Client: What is the target?

Consultant: An alphaproteobacterial protein containing a 3-hydroxyisobutyrate dehydrogenase-like NAD-binding domain.

Client: Its sequence is: MGNLQHVGPVGAGHAMKALNNYVSAAGLLASFQALATAKDAGISPETFIKVINSSTGRNNTTEVKLEKFVLPETFNSGFALQLMAKDVNIARELIETAGYTTPVTPALAACLDSAVSALGQEADHTALYSYVTDKPDAESLDK

My starting antibody Fv is: VH: QVQLKESGPGILQPSQTLSLTCSFSGFPPRFKYIADSWIRQPSGKGLEWLAHIFWTKSKYYNPSLKSRLKISKDTSNNQVFLKITSVDTADTATYYCVQISSSYWGQGTSVTVSS VL: DIVLTQSPGSLAVSLGQRATISCRASESLEGDYGDLLHWYQQKPGQPPKLLIYRASTRASGIPDRFSGSGSRTDFTLTINPVEADDVATYYCQQYYSRPFTFGAGTKLEIK

In silico complex, binder last:
Amino acid sequence: MGNLQHVGPVGAGHAMKALNNYVSAAGLLASFQALATAKDAGISPETFIKVINSSTGRNNTTEVKLEKFVLPETFNSGFALQLMAKDVNIARELIETAGYTTPVTPALAACLDSAVSALGQEADHTALYSYVTDKPDAESLDK
Amino acid sequence: QVQLKESGPGILQPSQTLSLTCSFSGFPPRFKYIADSWIRQPSGKGLEWLAHIFWTKSKYYNPSLKSRLKISKDTSNNQVFLKITSVDTADTATYYCVQISSSYWGQGTSVTVSS
Amino acid sequence: DIVLTQSPGSLAVSLGQRATISCRASESLEGDYGDLLHWYQQKPGQPPKLLIYRASTRASGIPDRFSGSGSRTDFTLTINPVEADDVATYYCQQYYSRPFTFGAGTKLEIK
Repeated sequence: MGNLQHVGPVGAGHAMKALNNYVSAAGLLASFQALATAKDAGISPETFIKVINSSTGRNNTTEVKLEKFVLPETFNSGFALQLMAKDVNIARELIETAGYTTPVTPALAACLDSAVSALGQEADHTALYSYVTDKPDAESLDK
Repeated sequence: QVQLKESGPGILQPSQTLSLTCSFSGFPPRFKYIADSWIRQPSGKGLEWLAHIFWTKSKYYNPSLKSRLKISKDTSNNQVFLKITSVDTADTATYYCVQISSSYWGQGTSVTVSS
Repeated sequence: DIVLTQSPGSLAVSLGQRATISCRASESLEGDYGDLLHWYQQKPGQPPKLLIYRASTRASGIPDRFSGSGSRTDFTLTINPVEADDVATYYCQQYYSRPFTFGAGTKLEIK
């Protein structure tokens, strides 16, 4: 019993897990991009987290994952990115079969699939931060 | 084919500085590294984590050796470096570089500290 | 530092039989989504090779005769059935907190 049982008919718990991970992955991706952008604009990560968590943008990533896994650079939540990508693809199929088509769902699934290819099969899902913050910068020796 | 290759002095004397280089190649063009680490293994003994350096250039060291360790990277040349100052015979080991997110290990380079 | 205690230090197992290797942690390795422990196989003259991550998930290309189990502080690597290619030393490693530490290893031999 690993979820909130009693959500509906047989199989409904499996669907809720996939849909929850779809919502979670969307929040994860958006929060990582927003944090990276805030840092480039001179906003400290601590200030970013405080402001977002007192505002409507708050989500599991901003409330838990940034401070636990991203800022300390541990990336060790124990949930693999490839498992999240699998759940998001299951959710995409459920959503499309139900007829709720948008550009966001396939784009999120494709983004996660590409990130798994770039980071490797063992990468923690919080390591998505390194993928989404990858942009061209001048290369230099570490001083 | 993905490769990590360590290089080092082979043999050095106590009190010298050990300098190690990890060169990596053969990764797909869009492959992203999270962190590079150094791990060592004395002959016939277990493994000891020494240091990580992240793509952010943040550095983390094993506290038991922290005052003697310096890790750095040259992103332009796909290289990571480790220096260990004031070596003694206890630093004799095979030294490995490791790419964390992908579990790619180098073949290791043997280092012997002897007088 | 988290200490990992492996047992036995060595074992000899007949081909086709089950080998069981224990790893005990001095602190719980339970993360938010699972237990933060790796198992490695190392053959002489080679670097360690990842077998199991997150206590129970096989790495890519690892046959299902290798399995990991356990939680919190008590973990087990099971090889069933043992084949000749499995002669190696096996290490557990925690990645729960820095410094990341390894067990002392378990040497598997065929008898």

Where is the site?

Consultant: It centres on the target's Pro72 to Ala80 loop and the stretch from Ser117 to Asp134. Numbering runs sequentially along each chain. All structures and outcomes here come from computer prediction rather than experiment.

Client: Is heavy-chain F31Q with Y60V expected to enhance or reduce affinity?

Consultant: Expected to reduce it greatly. Heavy-chain Phe31 rests on target Ala118, and Tyr60 hydrogen-bonds to target Glu73, which valine's side chain cannot do. The mutant cannot be placed reliably, so either mutation could be responsible.

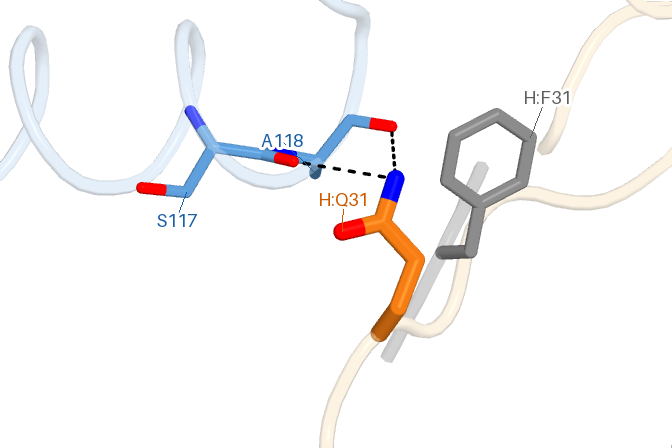
Heavy-chain F31Q near Ser117 and Ala118, with the old side chain gray, the new one orange and target residues blue. Throughout, dashed lines are the polar contacts of just the one model drawn; the description keeps to bonds found in a majority of the models.

Client: Would heavy-chain T56V with K59R tighten or loosen the grip?

Consultant: Loosen it sharply, by prediction. Heavy-chain Thr56 hydrogen-bonds to target Glu73, while Lys59 only grazes target Asp142 and Lys143. Valine keeps threonine's shape without its hydroxyl, a plausible cause, though the mutant's position is too uncertain to tell.

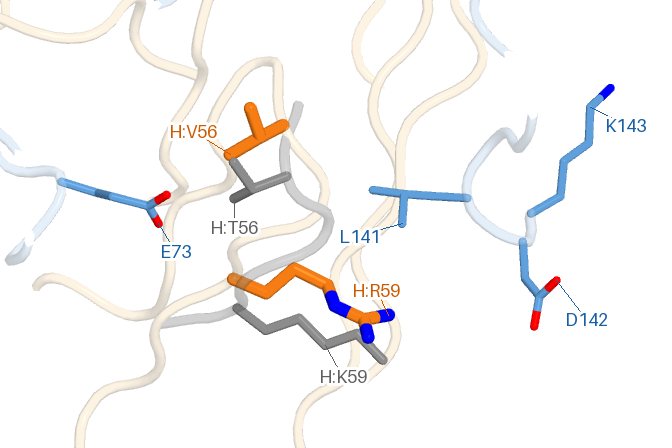
Heavy-chain T56V and K59R with target Glu73, Asp142 and Lys143.

Client: Evaluate heavy-chain Y60Q with light-chain Y53R: better, worse or equivalent?

Consultant: A far worse predicted binder, with no dependable arrangement. Heavy-chain Tyr60 loses the ring that lies against target Glu73. Light-chain Tyr53 hydrogen-bonds to target Gln82 and the Gln121 backbone. Both replacements can donate hydrogen bonds, but flexible side chains may position them less well.

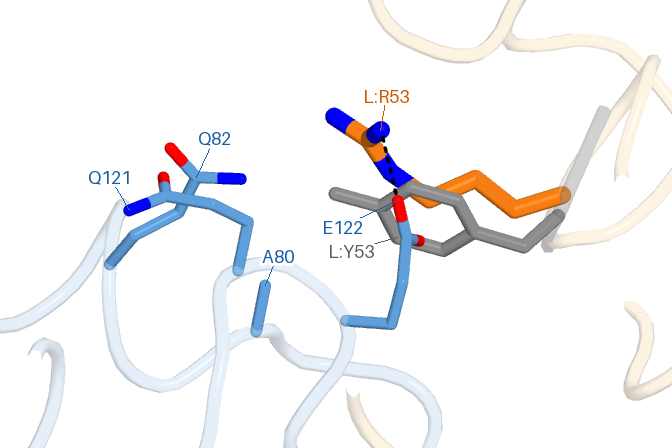
Light-chain Y53R with target Gln82, Gln121 and Glu122.

Client: Does heavy-chain F31I with I34A outperform the baseline?

Consultant: No, it is predicted to underperform. Heavy-chain position 31 loses steady contact with target Ala118, and Ala34 no longer reaches target Phe75 and Ala127, probably leaving a hydrophobic gap. Heavy-chain Tyr33 now meets target Ser130, Tyr131 and Asp134, while Lys32 stops leaning on Asp134.

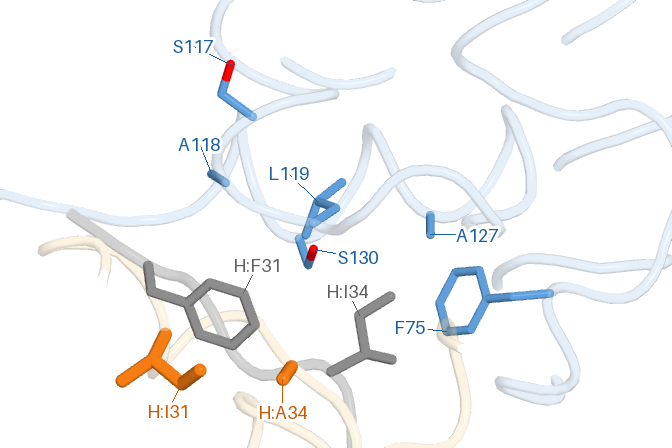
Heavy-chain F31I and I34A with target Phe75, Ala118 and Ala127.

Client: Is heavy-chain F31I with K32L expected to enhance or reduce affinity?

Consultant: Expected to do neither. Heavy-chain Ile31 again lacks a steady contact. Lys32 gives up its salt bridge to target Asp134 and backbone hydrogen bond to Ala118, but leucine settles against target Ala118, Tyr131 and Asp134, perhaps compensating.

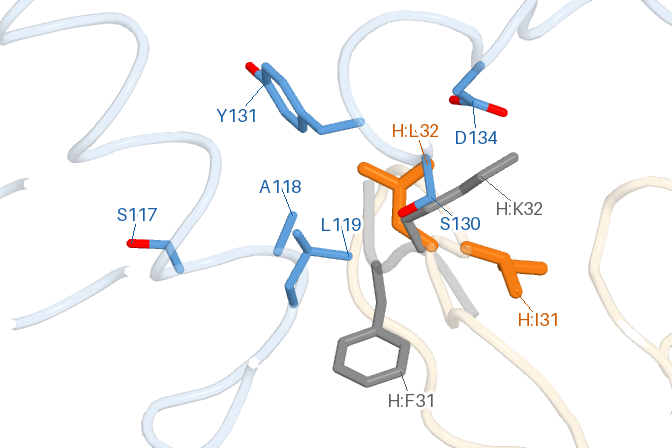
Heavy-chain F31I and K32L with target Ala118, Tyr131 and Asp134.

Client: Would heavy-chain T56L with K57S tighten or loosen the grip?

Consultant: The prediction is much looser, with no trustworthy placement. Leucine cannot supply heavy-chain Thr56's hydroxyl to target Glu73, and serine shortens Lys57, which touches target Asp142. Both mutants lacking that hydroxyl fare badly, though each carries another mutation.

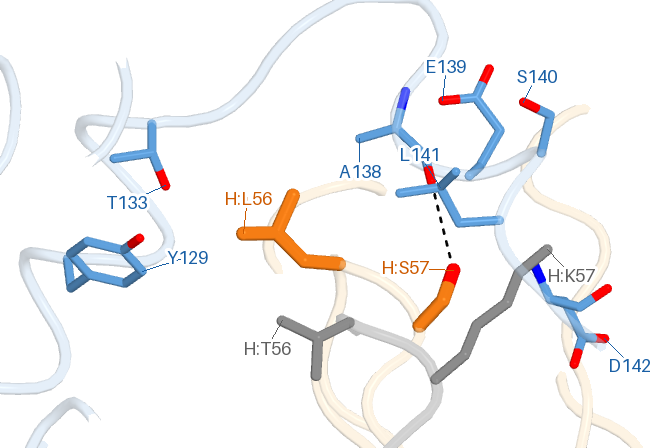
Heavy-chain T56L and K57S with target Tyr129, Thr133 and Asp142.

Client: Evaluate heavy-chain F31I with Y33F.

Consultant: A better predicted binder, and the new baseline. Heavy-chain Ile31 touches target Ala118 as phenylalanine did, and neither ring at 33 contacts the target steadily. Heavy-chain Ser102 gains a hydrogen bond to the target's Leu119 backbone. The benefit may be indirect, as the mutated residues' contacts don't explain it.

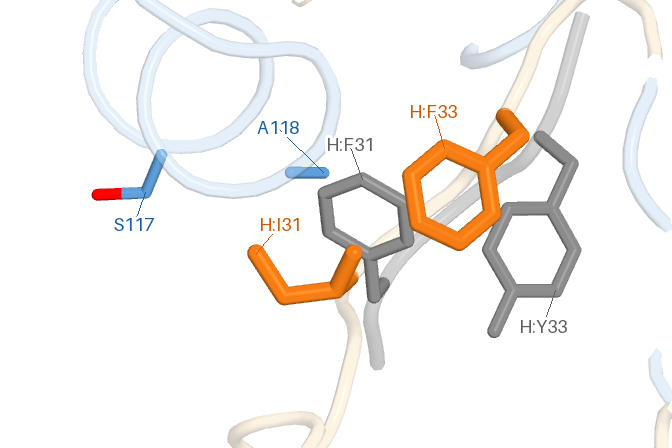
Heavy-chain F31I and Y33F with target Ser117 and Ala118.

Client: Does heavy-chain I34A with F54Y outperform that baseline?

Consultant: No, it is predicted to fall far short, and its position is unresolved. Heavy-chain Ile34 and Phe54 both touch target Phe75. Shrinking one and adding a hydroxyl to the other may spoil this hydrophobic cluster.

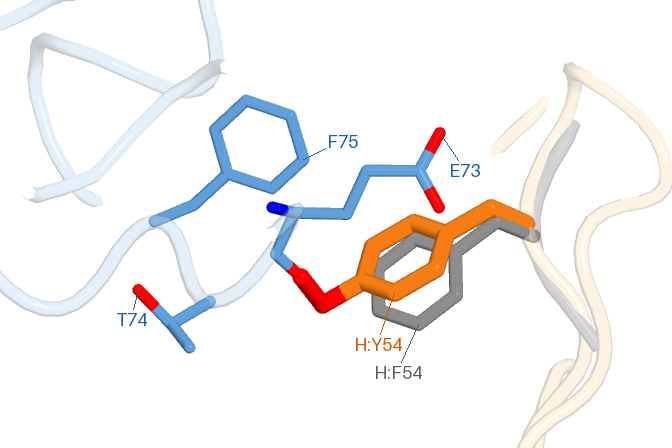
Heavy-chain F54Y with target Glu73, Thr74 and Phe75.

Client: Is heavy-chain F54T with light-chain L36I expected to enhance or reduce affinity?

Consultant: Expected to reduce it greatly. Heavy-chain Phe54 covers target Glu73 and Phe75, and light-chain Leu36 touches target Asn76. Trading a ring for small, polar threonine is the more drastic change, but no reliable structure emerges to confirm the cause.

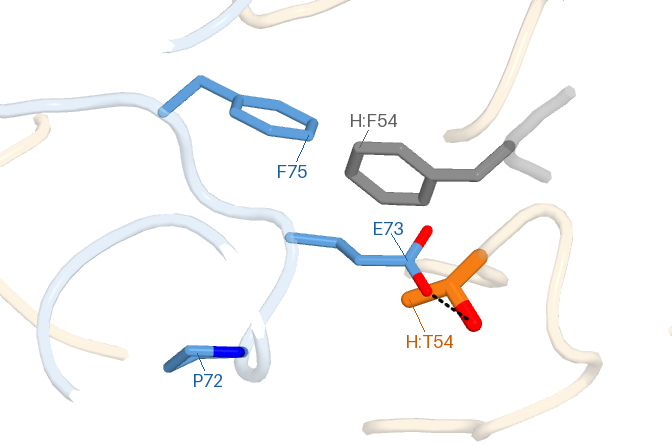
Heavy-chain F54T with target Pro72, Glu73 and Phe75.

Client: Would light-chain Y95D with R98Y tighten or loosen the grip?

Consultant: Loosen it severely, as modelled, leaving the complex ill-defined. Light-chain Tyr95 lies against target Asn76, and Arg98 hydrogen-bonds to the target backbone at Pro72 and Glu73. Removing a positive charge and adding a negative one may be unwelcome near that glutamate.

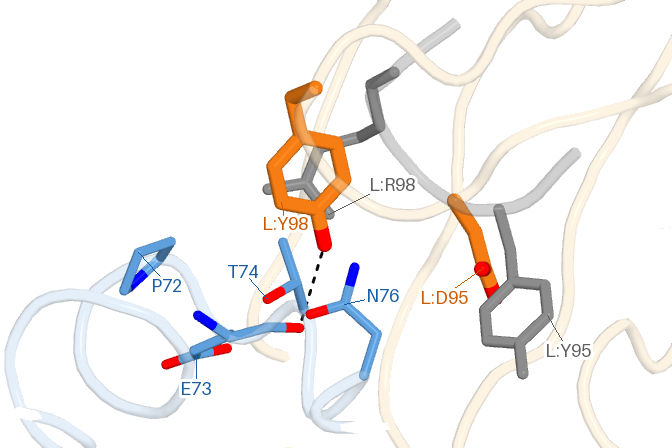
Light-chain Y95D and R98Y with target Pro72, Glu73 and Asn76.

Client: Evaluate light-chain Y33D with L36V.

Consultant: A much worse predicted binder, with no credible placement. Light-chain Tyr33 lies along target Ser77, Gly78 and Phe79, a surface that small, charged aspartate probably covers poorly. Valine at light-chain 36 may also fall short of target Asn76.

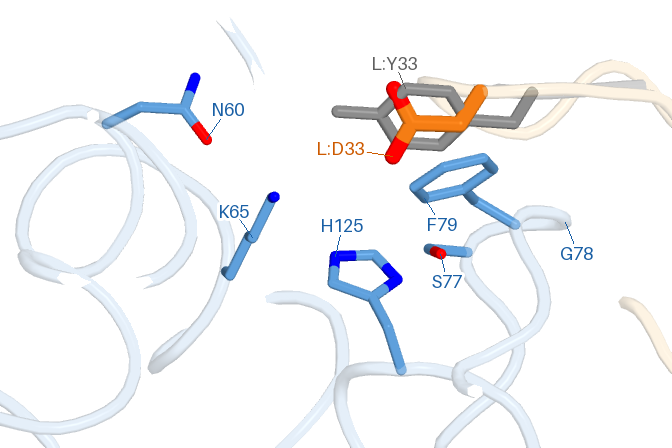
Light-chain Y33D with target Ser77, Gly78 and Phe79.

Client: Does heavy-chain S58N with light-chain R54V outperform the baseline?

Consultant: Yes, by a large predicted margin, so it becomes the baseline. Heavy-chain Asn58 keeps serine's hydrogen bond to target Glu73 and also nestles against it. Light-chain Val54 still touches target Gly78, but loses arginine's hydrogen bond to that backbone and its contact with Ala80. A closer fit at Glu73 or a compact side chain by Gly78 could each help.

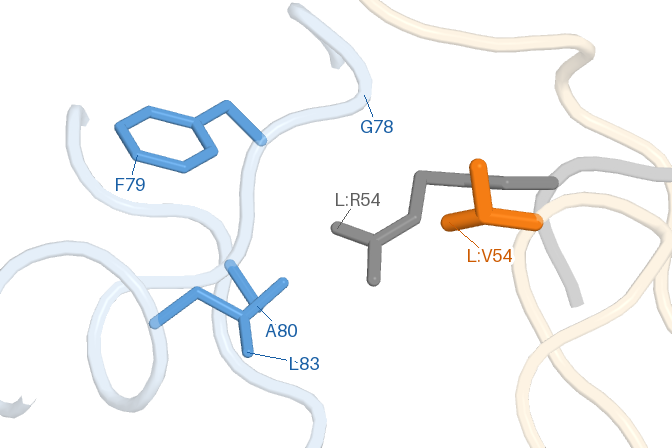
Light-chain R54V with target Gly78, Phe79 and Ala80.

Client: Is heavy-chain W55F with light-chain L36I expected to enhance or reduce affinity?

Consultant: Expected to do neither, so the baseline stays. Heavy-chain Phe55 loses tryptophan's hydrogen bond to target Thr133 but still covers target Phe75, Tyr129 and Ser130, suggesting the ring matters more. Light-chain Ile36 retains contact with target Asn76. Its tolerance here points to F54T in the earlier pairing, albeit on a different baseline.

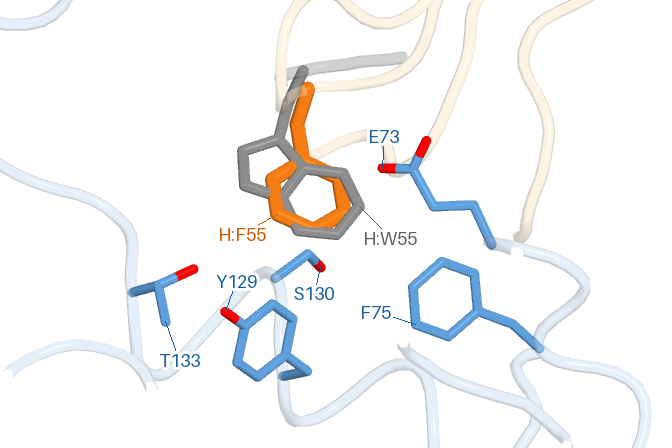
Heavy-chain W55F with target Phe75, Tyr129, Ser130 and Thr133.

Client: Would light-chain Y33F with Y53K tighten or loosen the grip?

Consultant: Loosen it, by prediction. Light-chain Phe33 keeps the target loop contacts but loses target His125. Light-chain Lys53 gains a salt bridge to target Glu122 while dropping the hydrogen bond to Gln82. That gain, and new contacts from heavy-chain Ile31 and light-chain Ser60, apparently don't offset the losses.

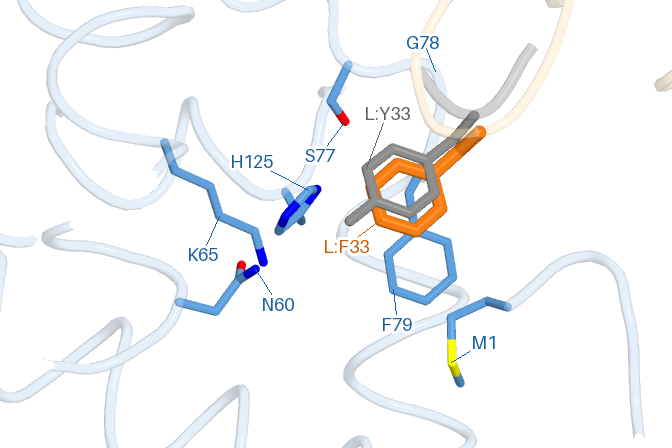
Light-chain Y33F with target Ser77, Phe79 and His125.

Client: Evaluate heavy-chain N58S with light-chain D32E.

Consultant: A worse predicted binder. Heavy-chain Ser58 still hydrogen-bonds to target Glu73, but neither it nor Thr56 sits snugly against it now, and Trp55 loses its bond to target Thr133. Light-chain Glu32 keeps the salt bridge to target Lys68, though its close contact shifts from Lys68 to Ser77. This fits a benefit from Asn58 without isolating it.

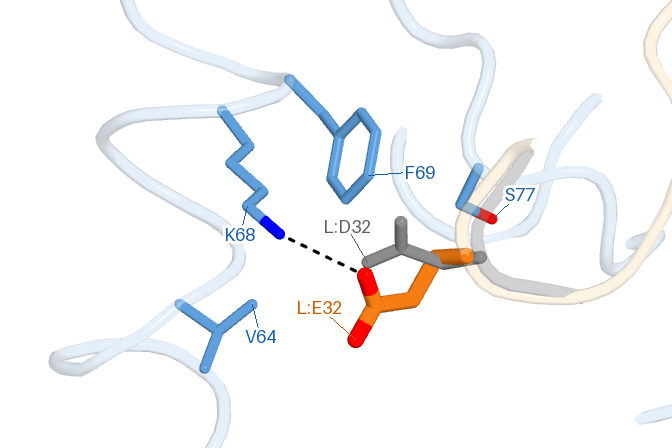
Light-chain D32E with target Lys68, Phe69 and Ser77.

Client: Which design comes out best overall?

Consultant: The one carrying heavy-chain F31I, Y33F and S58N with light-chain R54V. It is predicted to bind far better than the start, with a confidently modelled interface: VH: QVQLKESGPGILQPSQTLSLTCSFSGFPPRIKFIADSWIRQPSGKGLEWLAHIFWTKNKYYNPSLKSRLKISKDTSNNQVFLKITSVDTADTATYYCVQISSSYWGQGTSVTVSS VL: DIVLTQSPGSLAVSLGQRATISCRASESLEGDYGDLLHWYQQKPGQPPKLLIYVASTRASGIPDRFSGSGSRTDFTLTINPVEADDVATYYCQQYYSRPFTFGAGTKLEIK

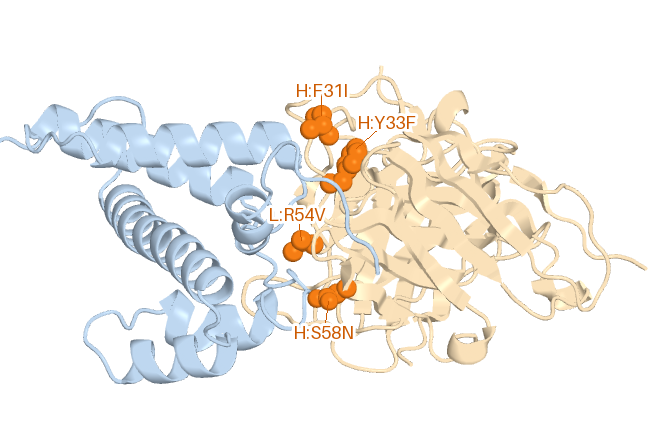
The final complex, with the target pale blue, the binder pale orange and side chains that differ from the start as orange spheres.

Client: What does this target want from a binder?

Consultant: The predictions favor hydrogen-bond donors around target Glu73, from heavy-chain Thr56, Asn58 and Tyr60, with light-chain Arg98 holding the backbone. Target Phe75 favors hydrophobic cover from heavy-chain Ile34, Phe54 and an aromatic at 55. On the light chain, they favor Tyr95 at target Asn76, Tyr33 along Ser77 to Phe79, Tyr53 at Gln82, Asp32 facing Lys68, and perhaps compact Val54 by Gly78. Heavy-chain 31 and 32 seem more forgiving.

They discourage removing donors near Glu73, shrinking or adding polarity to the cluster around Phe75, and replacing interface tyrosines with charged residues. Since every mutant pairs mutations, these preferences remain inferences.